A lone methionine lay among the many charged side chains of the target site, a largely helical surface rich in arginine and edged with acidic residues. The target was a rubrerythrin diiron-binding domain-containing protein from a Candidatus Bathyarchaeota archaeon, and its partner was a 91-residue minibinder. All structures and effects on binding described here were computed, and none was tested by experiment.

Target sequence: MLRTTSQVLSLHSNLEETQSSQYIELARRFKVHEETFSGLAKENLRHRDMALRAYREGVTDAFEVGFLAEPLSPDDYGLNETPGDLSGALKTAINNEETAIRLCLDVASSSSELIPDLPETFERLVKRKKRRINRLEEIMERL

Starting binder: MIEVIKISPNKFKIIYKKKKGVELDVDVKKLSKNKFLFSYTFDGKKRSFIVDEADDLGFSDIIDEKEERKAIDDFFDDFYDNGLDKELEKV

The two are predicted to dock like this:
Amino acid sequence: MLRTTSQVLSLHSNLEETQSSQYIELARRFKVHEETFSGLAKENLRHRDMALRAYREGVTDAFEVGFLAEPLSPDDYGLNETPGDLSGALKTAINNEETAIRLCLDVASSSSELIPDLPETFERLVKRKKRRINRLEEIMERL
Amino acid sequence: MIEVIKISPNKFKIIYKKKKGVELDVDVKKLSKNKFLFSYTFDGKKRSFIVDEADDLGFSDIIDEKEERKAIDDFFDDFYDNGLDKELEKV
Repeated sequence: MLRTTSQVLSLHSNLEETQSSQYIELARRFKVHEETFSGLAKENLRHRDMALRAYREGVTDAFEVGFLAEPLSPDDYGLNETPGDLSGALKTAINNEETAIRLCLDVASSSSELIPDLPETFERLVKRKKRRINRLEEIMERL
Repeated sequence: MIEVIKISPNKFKIIYKKKKGVELDVDVKKLSKNKFLFSYTFDGKKRSFIVDEADDLGFSDIIDEKEERKAIDDFFDDFYDNGLDKELEKV
């Protein structure tokens, strides 16, 4: 169980980094879509950095790392491995984006009283990830 | 409110006004098929950066002022929500 904002930020950072690595692999495997997958991979790392910056800018008390309103289980936010075919990889990537969105929403909800800018930042990430899903769906529609 | 004014085939001005907030005049120059140069002034400070087709939040990372950073993030959210990236690509 994750009980602090620091632990949740670590989980989110690991998720973004793992997903970025998955998109780097997809870019290497599917050259027709290399530019799209490489862009998604870079954007994952920027989503990580946005969250970390909001946390660092919001922390004003050196004595405490704020506790979540409700603890979160890391087991609820696991990413699936992408299969080798394009259609399956796109479906899995979309599912993994949905998992990332769930984490962002749960963080925003659980941290709303702790660091004022953190909920706003994670809600912005949700909006950005929905755009990523739309881009993946556009590719899938043309298969 | 977001308005696009075409200056020439590769140059646009985007006038962005939030209801109770930031007003931005953003100059856009198309550099290539998927790359655009964005320029604006915020609180007397000029900034310019290159944006590709992907949502590249890296340009906002260099902005230390939180209010400017929020204004630019909001601008690009609305820019993409209104499909302006796709409109500028057609030119």

The binder approached through an acidic loop and the helix following it, referred to here as the first helix. Each variant was made from the best design so far, the reference, and compared with it.

Asp85Leu replaced an aspartate in the binder's second helix that only grazed target Arg131. Predicted binding improved, and the variant became the reference. The leucine made no steady contact with the target, so the contacts did not explain the gain.

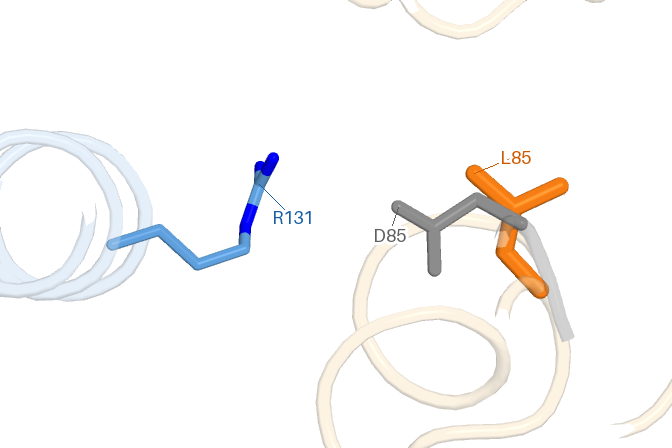
Asp85Leu near target Arg131, with the old side chain in gray, the new one in orange and target residues in blue. In every panel, a dashed line is a polar contact in that particular model; the discussion ignores those that don't recur across predictions.

Asp55Gln/Asp74Tyr changed a loop aspartate with no steady partner and a first-helix aspartate that paired with target Arg124 beside the like-charged Glu120. The result was a predicted loss of affinity. Gln55 brushed target Glu43, while Tyr74 lay against Glu120 and hydrogen-bonded to it. Giving up the salt bridge at position 74 may have been costly, although the edits were not separated.

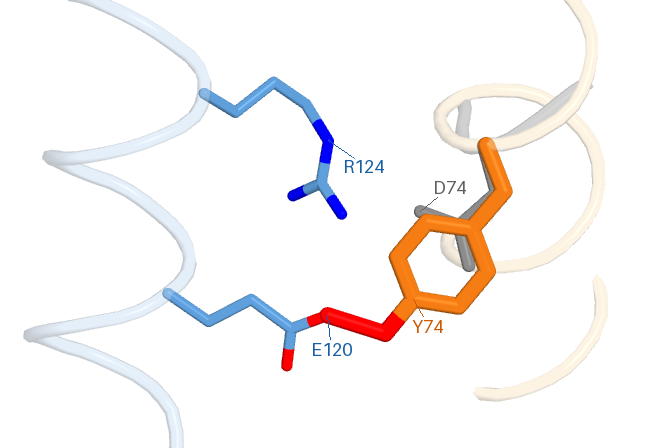
Asp74Tyr with target Glu120 and Arg124.

Lys70Phe removed a first-helix lysine that formed salt bridges with target Asp117 and Glu120. Computed binding was essentially unchanged, and the edit was not kept. The ring rested on the same acids, which also gained polar contacts from binder Lys19 and Tyr16. These exchanges may have offset the lost charge.

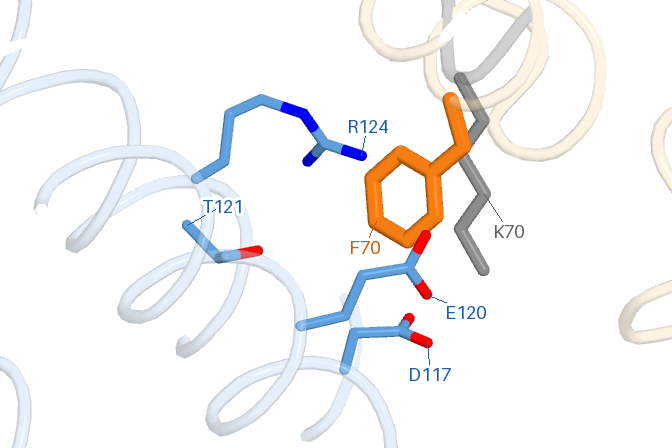
Lys70Phe with target Asp117, Glu120, Thr121 and Arg124.

Asp64Glu lengthened a loop residue that was salt-bridged to target Arg53. The model put affinity higher than before, and the edit was carried forward. Glu64 made only glancing contact with Arg53, but a salt bridge appeared between binder Asp78 and target Lys127. Any benefit was probably indirect.

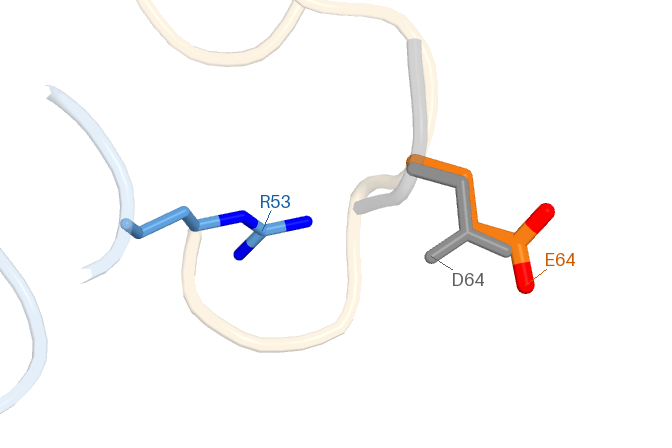
Asp64Glu with target Arg53.

Ala54Asn placed an amide at a binder loop position that had no steady target contact. It left an equally good predicted binder, and the reference stood. The asparagine scarcely reached target Glu35, apparently too little to matter.

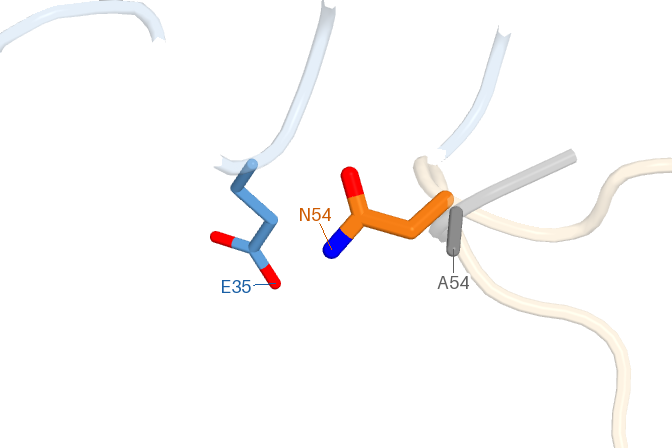
Ala54Asn with target Glu35.

Ile63Lys altered a loop residue whose backbone hydrogen-bonded to target Arg53. The edit was predicted to be strongly destabilizing for binding, and no reliable bound arrangement emerged. Lysine has the same backbone groups, so the isoleucine side chain may have been needed to hold the loop in shape.

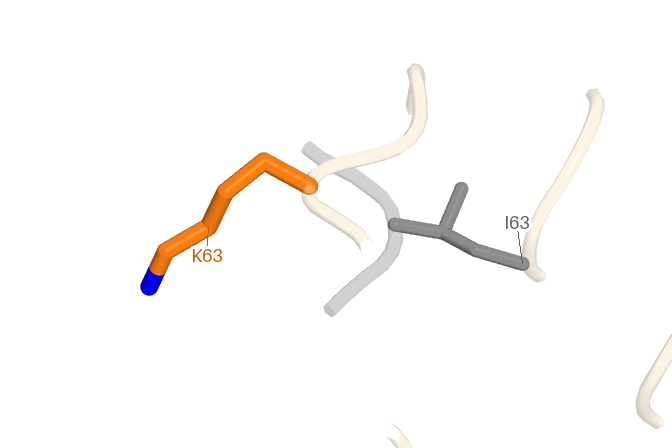
Ile63Lys, with no target residue close enough to be drawn.

Arg69Phe replaced a first-helix arginine that lay against target Arg53, despite their like charges, and formed a salt bridge with target Glu57. Predicted binding was far worse, and the binder could not be placed with confidence. Arginines can stack through their flat guanidinium groups. A phenyl ring might stack too, but it could not supply the charge that Glu57 had received.

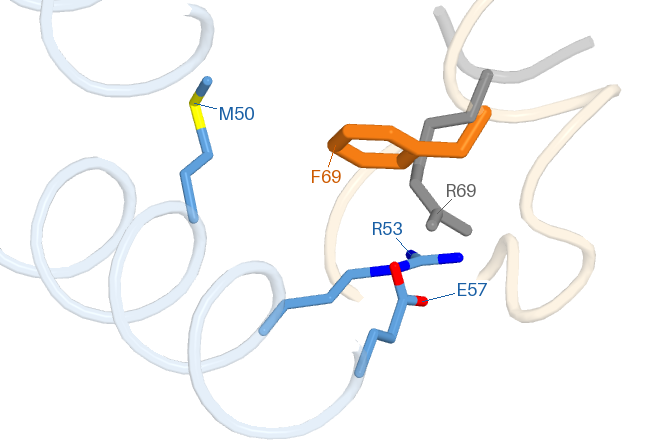
Arg69Phe with target Met50, Arg53 and Glu57.

Arg69Glu/Tyr80Glu reversed the charge of that arginine and replaced a tyrosine, farther along the helix, that rested on target Arg131. A large loss of affinity was predicted, with no dependable model of the complex. Adding acids to face a basic surface evidently did not make up for the contacts removed, though the blame could not be divided.

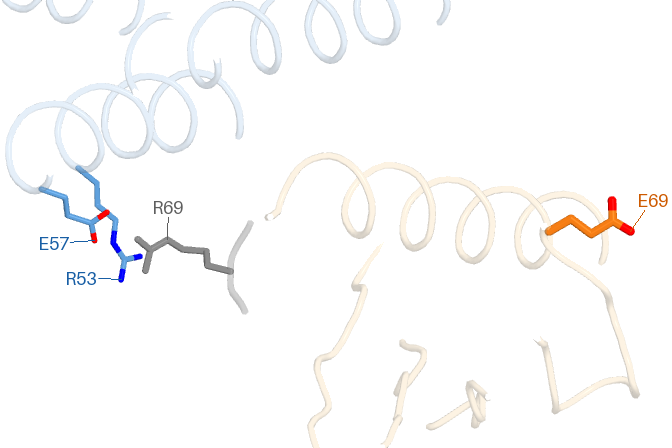
Arg69Glu, laid onto the earlier design's pose, with target Arg53 and Glu57.

Ile63Gly removed the side chain from the loop residue whose backbone bound target Arg53. Computed binding fell sharply. Gly63 hardly touched the arginine, and binder Asp61 traded its own backbone hydrogen bond to Arg53 for a salt bridge. Together with the lysine result, this suggested that the branched, hydrophobic isoleucine positioned the loop's main chain.

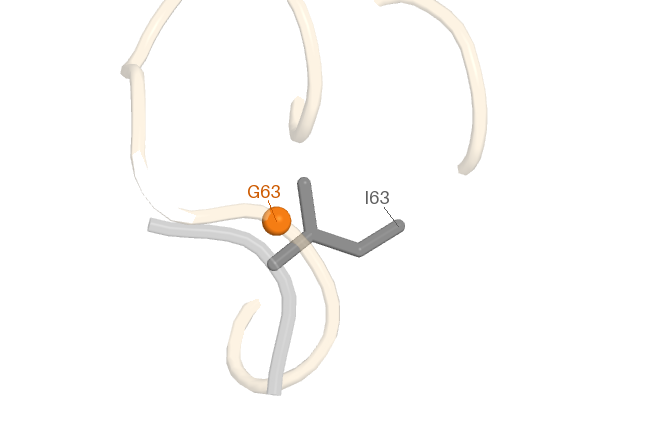
Ile63Gly, with no target residue close enough to be drawn.

Tyr80Trp enlarged the binder ring that lay on target Arg131. The model left affinity about where it was, and tyrosine was retained. The indole covered target Arg128 as well, while the bridge from binder Asp78 to target Lys127 disappeared. Either aromatic residue seemed to suit this patch of arginines.

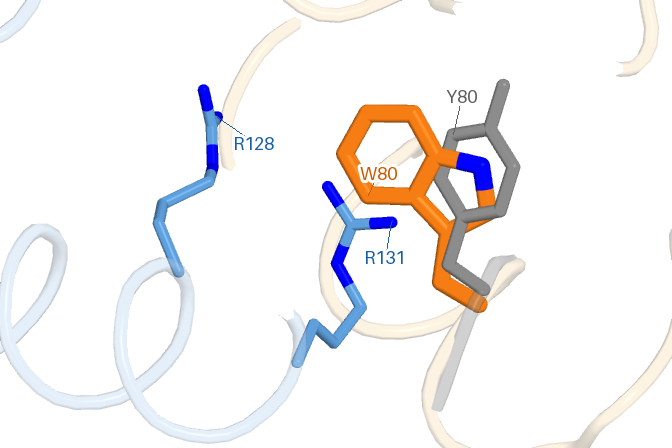
Tyr80Trp with target Arg128 and Arg131.

Leu57Lys/Asp73Glu changed a loop leucine that leaned on target Arg128 and a first-helix aspartate that paired with Arg128 while packing and hydrogen-bonding against Arg124. The pair made a much weaker predicted binder. Lys57 formed a backbone hydrogen bond to target Arg46, and Glu73 directed its salt bridge to Arg124. Both positions thus let go of Arg128, and a positive charge entered a basic region; either could have contributed.

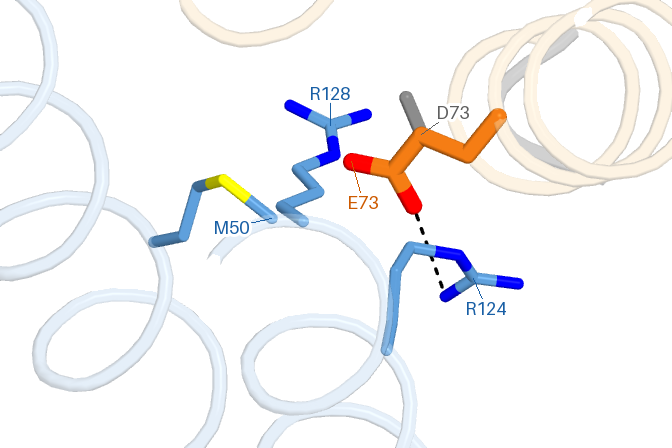
Asp73Glu with target Met50, Arg124 and Arg128.

Ala54Asp/Asp77Ile added an acid at the unengaged loop position and removed a first-helix acid that bridged target Arg124 and Arg128. The predicted effect was severely destabilizing, and the complex could not be modeled with confidence. Isoleucine could not balance those arginines, but the new aspartate might also have been repelled by target Glu35.

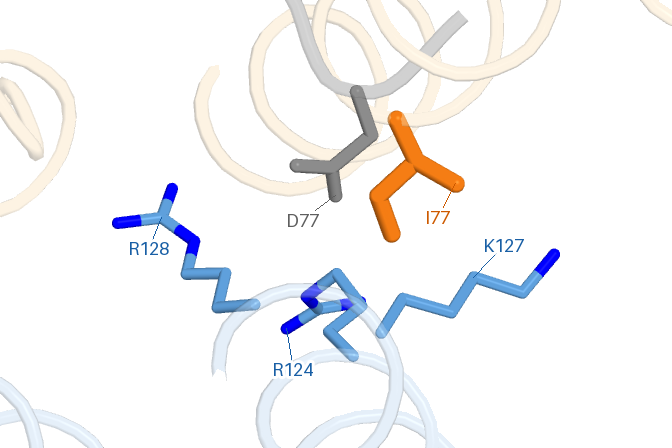
Asp77Ile with target Arg124, Lys127 and Arg128.

Arg69Gln/Asp74Trp replaced the binder's partner for target Arg53 and Glu57, along with the aspartate paired with target Arg124. Binding was computed to be far worse, and no trustworthy placement was found. Charged anchors had been removed from both ends of the helix's pairing between those target residues, a plausible cause that singled out neither edit.

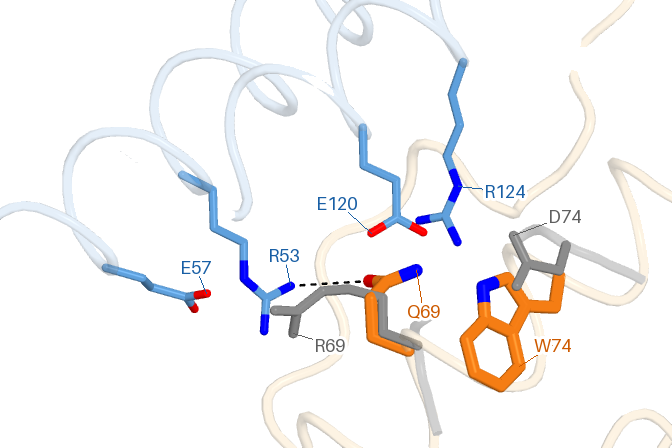
Arg69Gln/Asp74Trp with target Arg53, Glu57, Glu120 and Arg124.

Ala54Asn/Lys70Tyr combined the loop amide, where alanine had no steady partner, with replacement of the lysine then paired with target Glu120. Affinity showed a predicted gain, and both edits entered the reference. Asn54 now hydrogen-bonded to target Glu35 and Arg135. Tyr70 hydrogen-bonded to target Asp117 and packed against it and Arg124, while binder Tyr16, Lys18 and Lys19 engaged the target's acidic patch.

Since Ala54Asn alone had been neutral, the gain appeared to require the tyrosine, whose hydroxyl offered a bond that phenylalanine could not. Whether tyrosine would have sufficed alone was not tested.

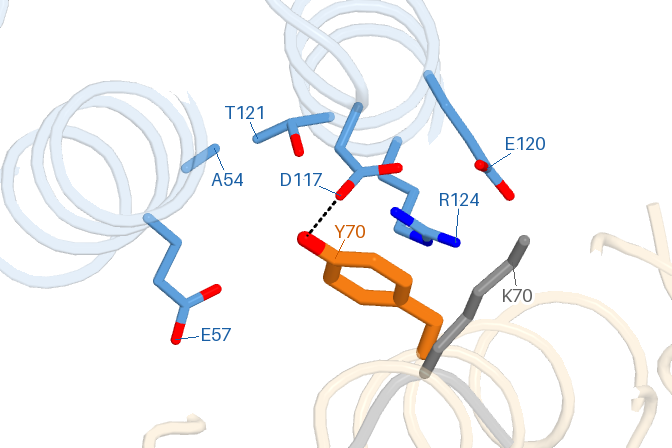
Lys70Tyr with target Ala54, Glu57, Asp117, Glu120, Thr121 and Arg124.

Phe76Leu shrank a first-helix residue that lay against target Arg128 and Arg131. Modeled binding declined, and the edit was dropped. The leucine kept no steady target contact, and the binder loop lost its hydrogen bonds to target Arg135. A broad aromatic face probably suited the arginines better than a smaller aliphatic group.

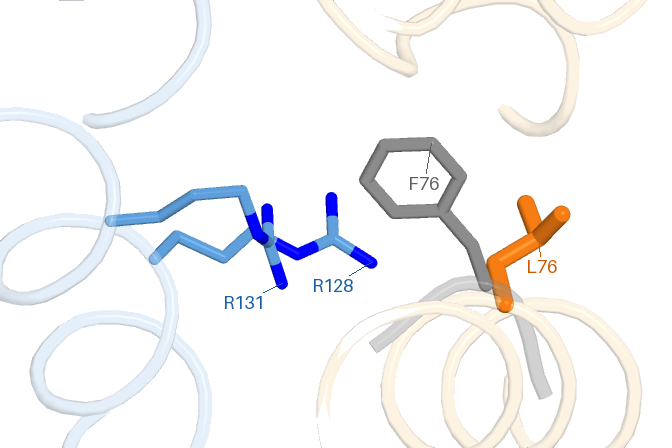
Phe76Leu with target Arg128 and Arg131.

Arg69Glu, this time alone, reversed the charge that faced target Arg53 and Glu57. The model placed affinity lower than before. The binder shifted, and Glu69 formed salt bridges with target Arg46, Arg53 and Arg128, while binder Asn54 lost hold of target Glu35. The new ion pairs apparently did not repay the displacement. Every variant lacking Arg69 had fared worse, consistent with a role in setting the binder's position.

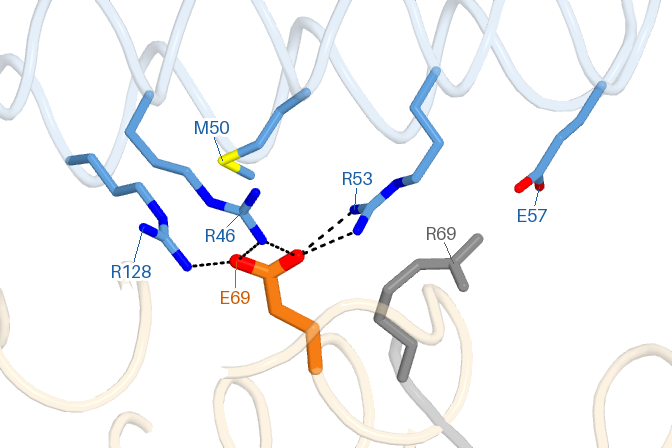
Arg69Glu with target Arg46, Met50, Arg53, Glu57 and Arg128.

Asn54His replaced the loop amide that hydrogen-bonded to target Glu35 and Arg135. It gave a stronger predicted binder and became the reference. His54 packed against Arg135 and made a backbone hydrogen bond with it, while binder Asp56 moved from target Lys42 to Glu43. The flat imidazole may have fitted the arginine better and helped reseat the loop.

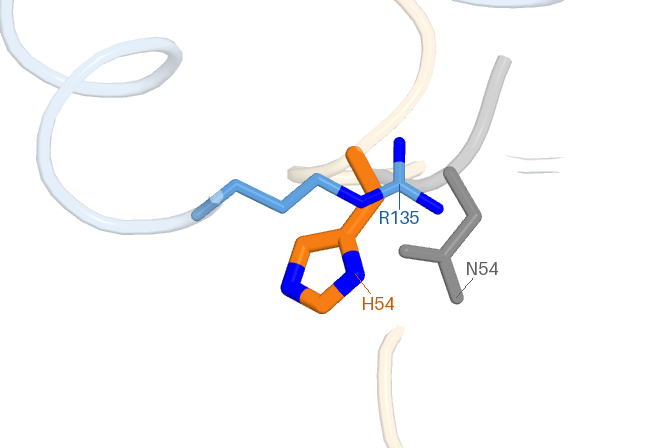
Asn54His with target Arg135, the old binder laid onto the new pose.

Ser60Gln extended a loop residue that only skimmed target Arg46. The edit was predicted to destabilize binding and was set aside. Gln60 reached target Met50 and formed a backbone hydrogen bond with Arg53. However, binder Asp56 lost its hydrogen bond to target His47 and its packing on Arg128, and binder Leu57 left target Lys42. The longer side chain seemed to gain contacts at its neighbors' expense.

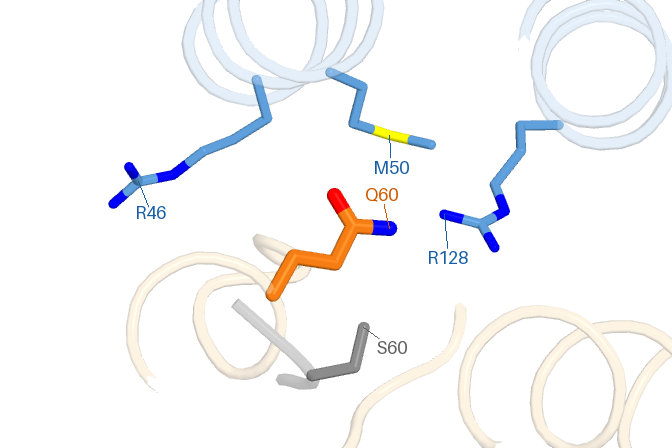
Ser60Gln with target Arg46, Met50 and Arg128.

Asp81Tyr replaced a first-helix aspartate that formed a salt bridge with target Arg131. Predicted binding was much worse. The ring lay against target Lys130 and Arg131, but the distant bridge from binder Lys19 to target Asp117 was lost, as was the backbone bond between binder Asp56 and target Glu43. Packing appeared to be a poor substitute for negative charge here.

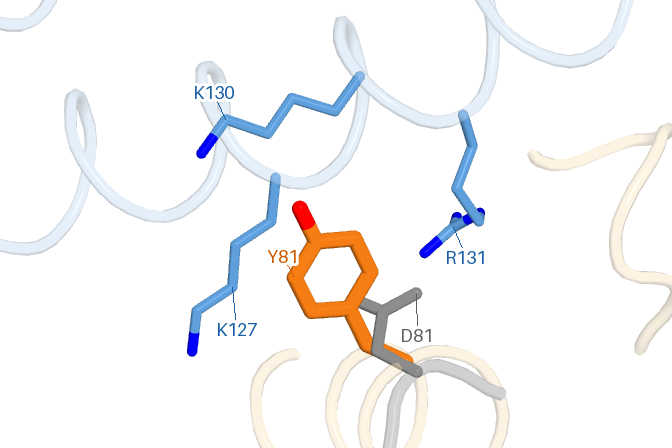
Asp81Tyr with target Lys127, Lys130 and Arg131.

The best design overall was the reference established by Asn54His, which differed from the start by Ala54His/Asp64Glu/Lys70Tyr/Asp85Leu. It was predicted to bind far better than the starting binder, with a confidently modeled interface.

Final binder: MIEVIKISPNKFKIIYKKKKGVELDVDVKKLSKNKFLFSYTFDGKKRSFIVDEHDDLGFSDIIEEKEERYAIDDFFDDFYDNGLLKELEKV

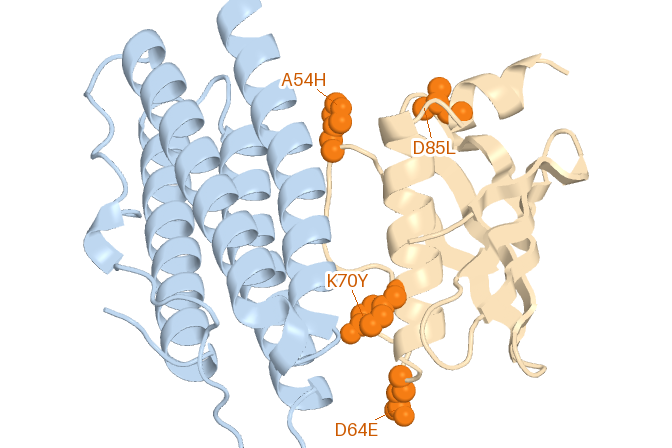
The final complex, with the target in pale blue, the binder in pale orange and the side chains that differ from the start as orange spheres.

The predictions favored a binder that met the target's row of Arg124, Arg128 and Arg131 with both acids and aromatic rings. Binder Asp73, Asp74, Asp77 and Asp81 supplied the salt bridges, although only Asp81 was tested alone. Phenylalanine was preferred to leucine at position 76, and tyrosine or tryptophan served at 80. The target's acidic patch at Asp117 and Glu120 was met by hydrogen-bonding tyrosines at binder positions 16 and 70 and by lysines at 18, 19 and 66.

Across the site, the models favored binder Arg69 against target Arg53 and Glu57, and Ile63 in the loop whose backbone bound Arg53. The rest of that loop was best served by histidine at 54 against target Arg135, by Asp56 and Asp61 paired with target Arg46, and by a small residue at 60. Glu64 and Leu85 were favored for reasons the contacts left unclear. The changes to avoid were replacing Arg69 or Ile63, exchanging the helix's aspartates for bulky uncharged residues, and reaching for new contacts, even with target Met50, at the cost of those already holding the loop.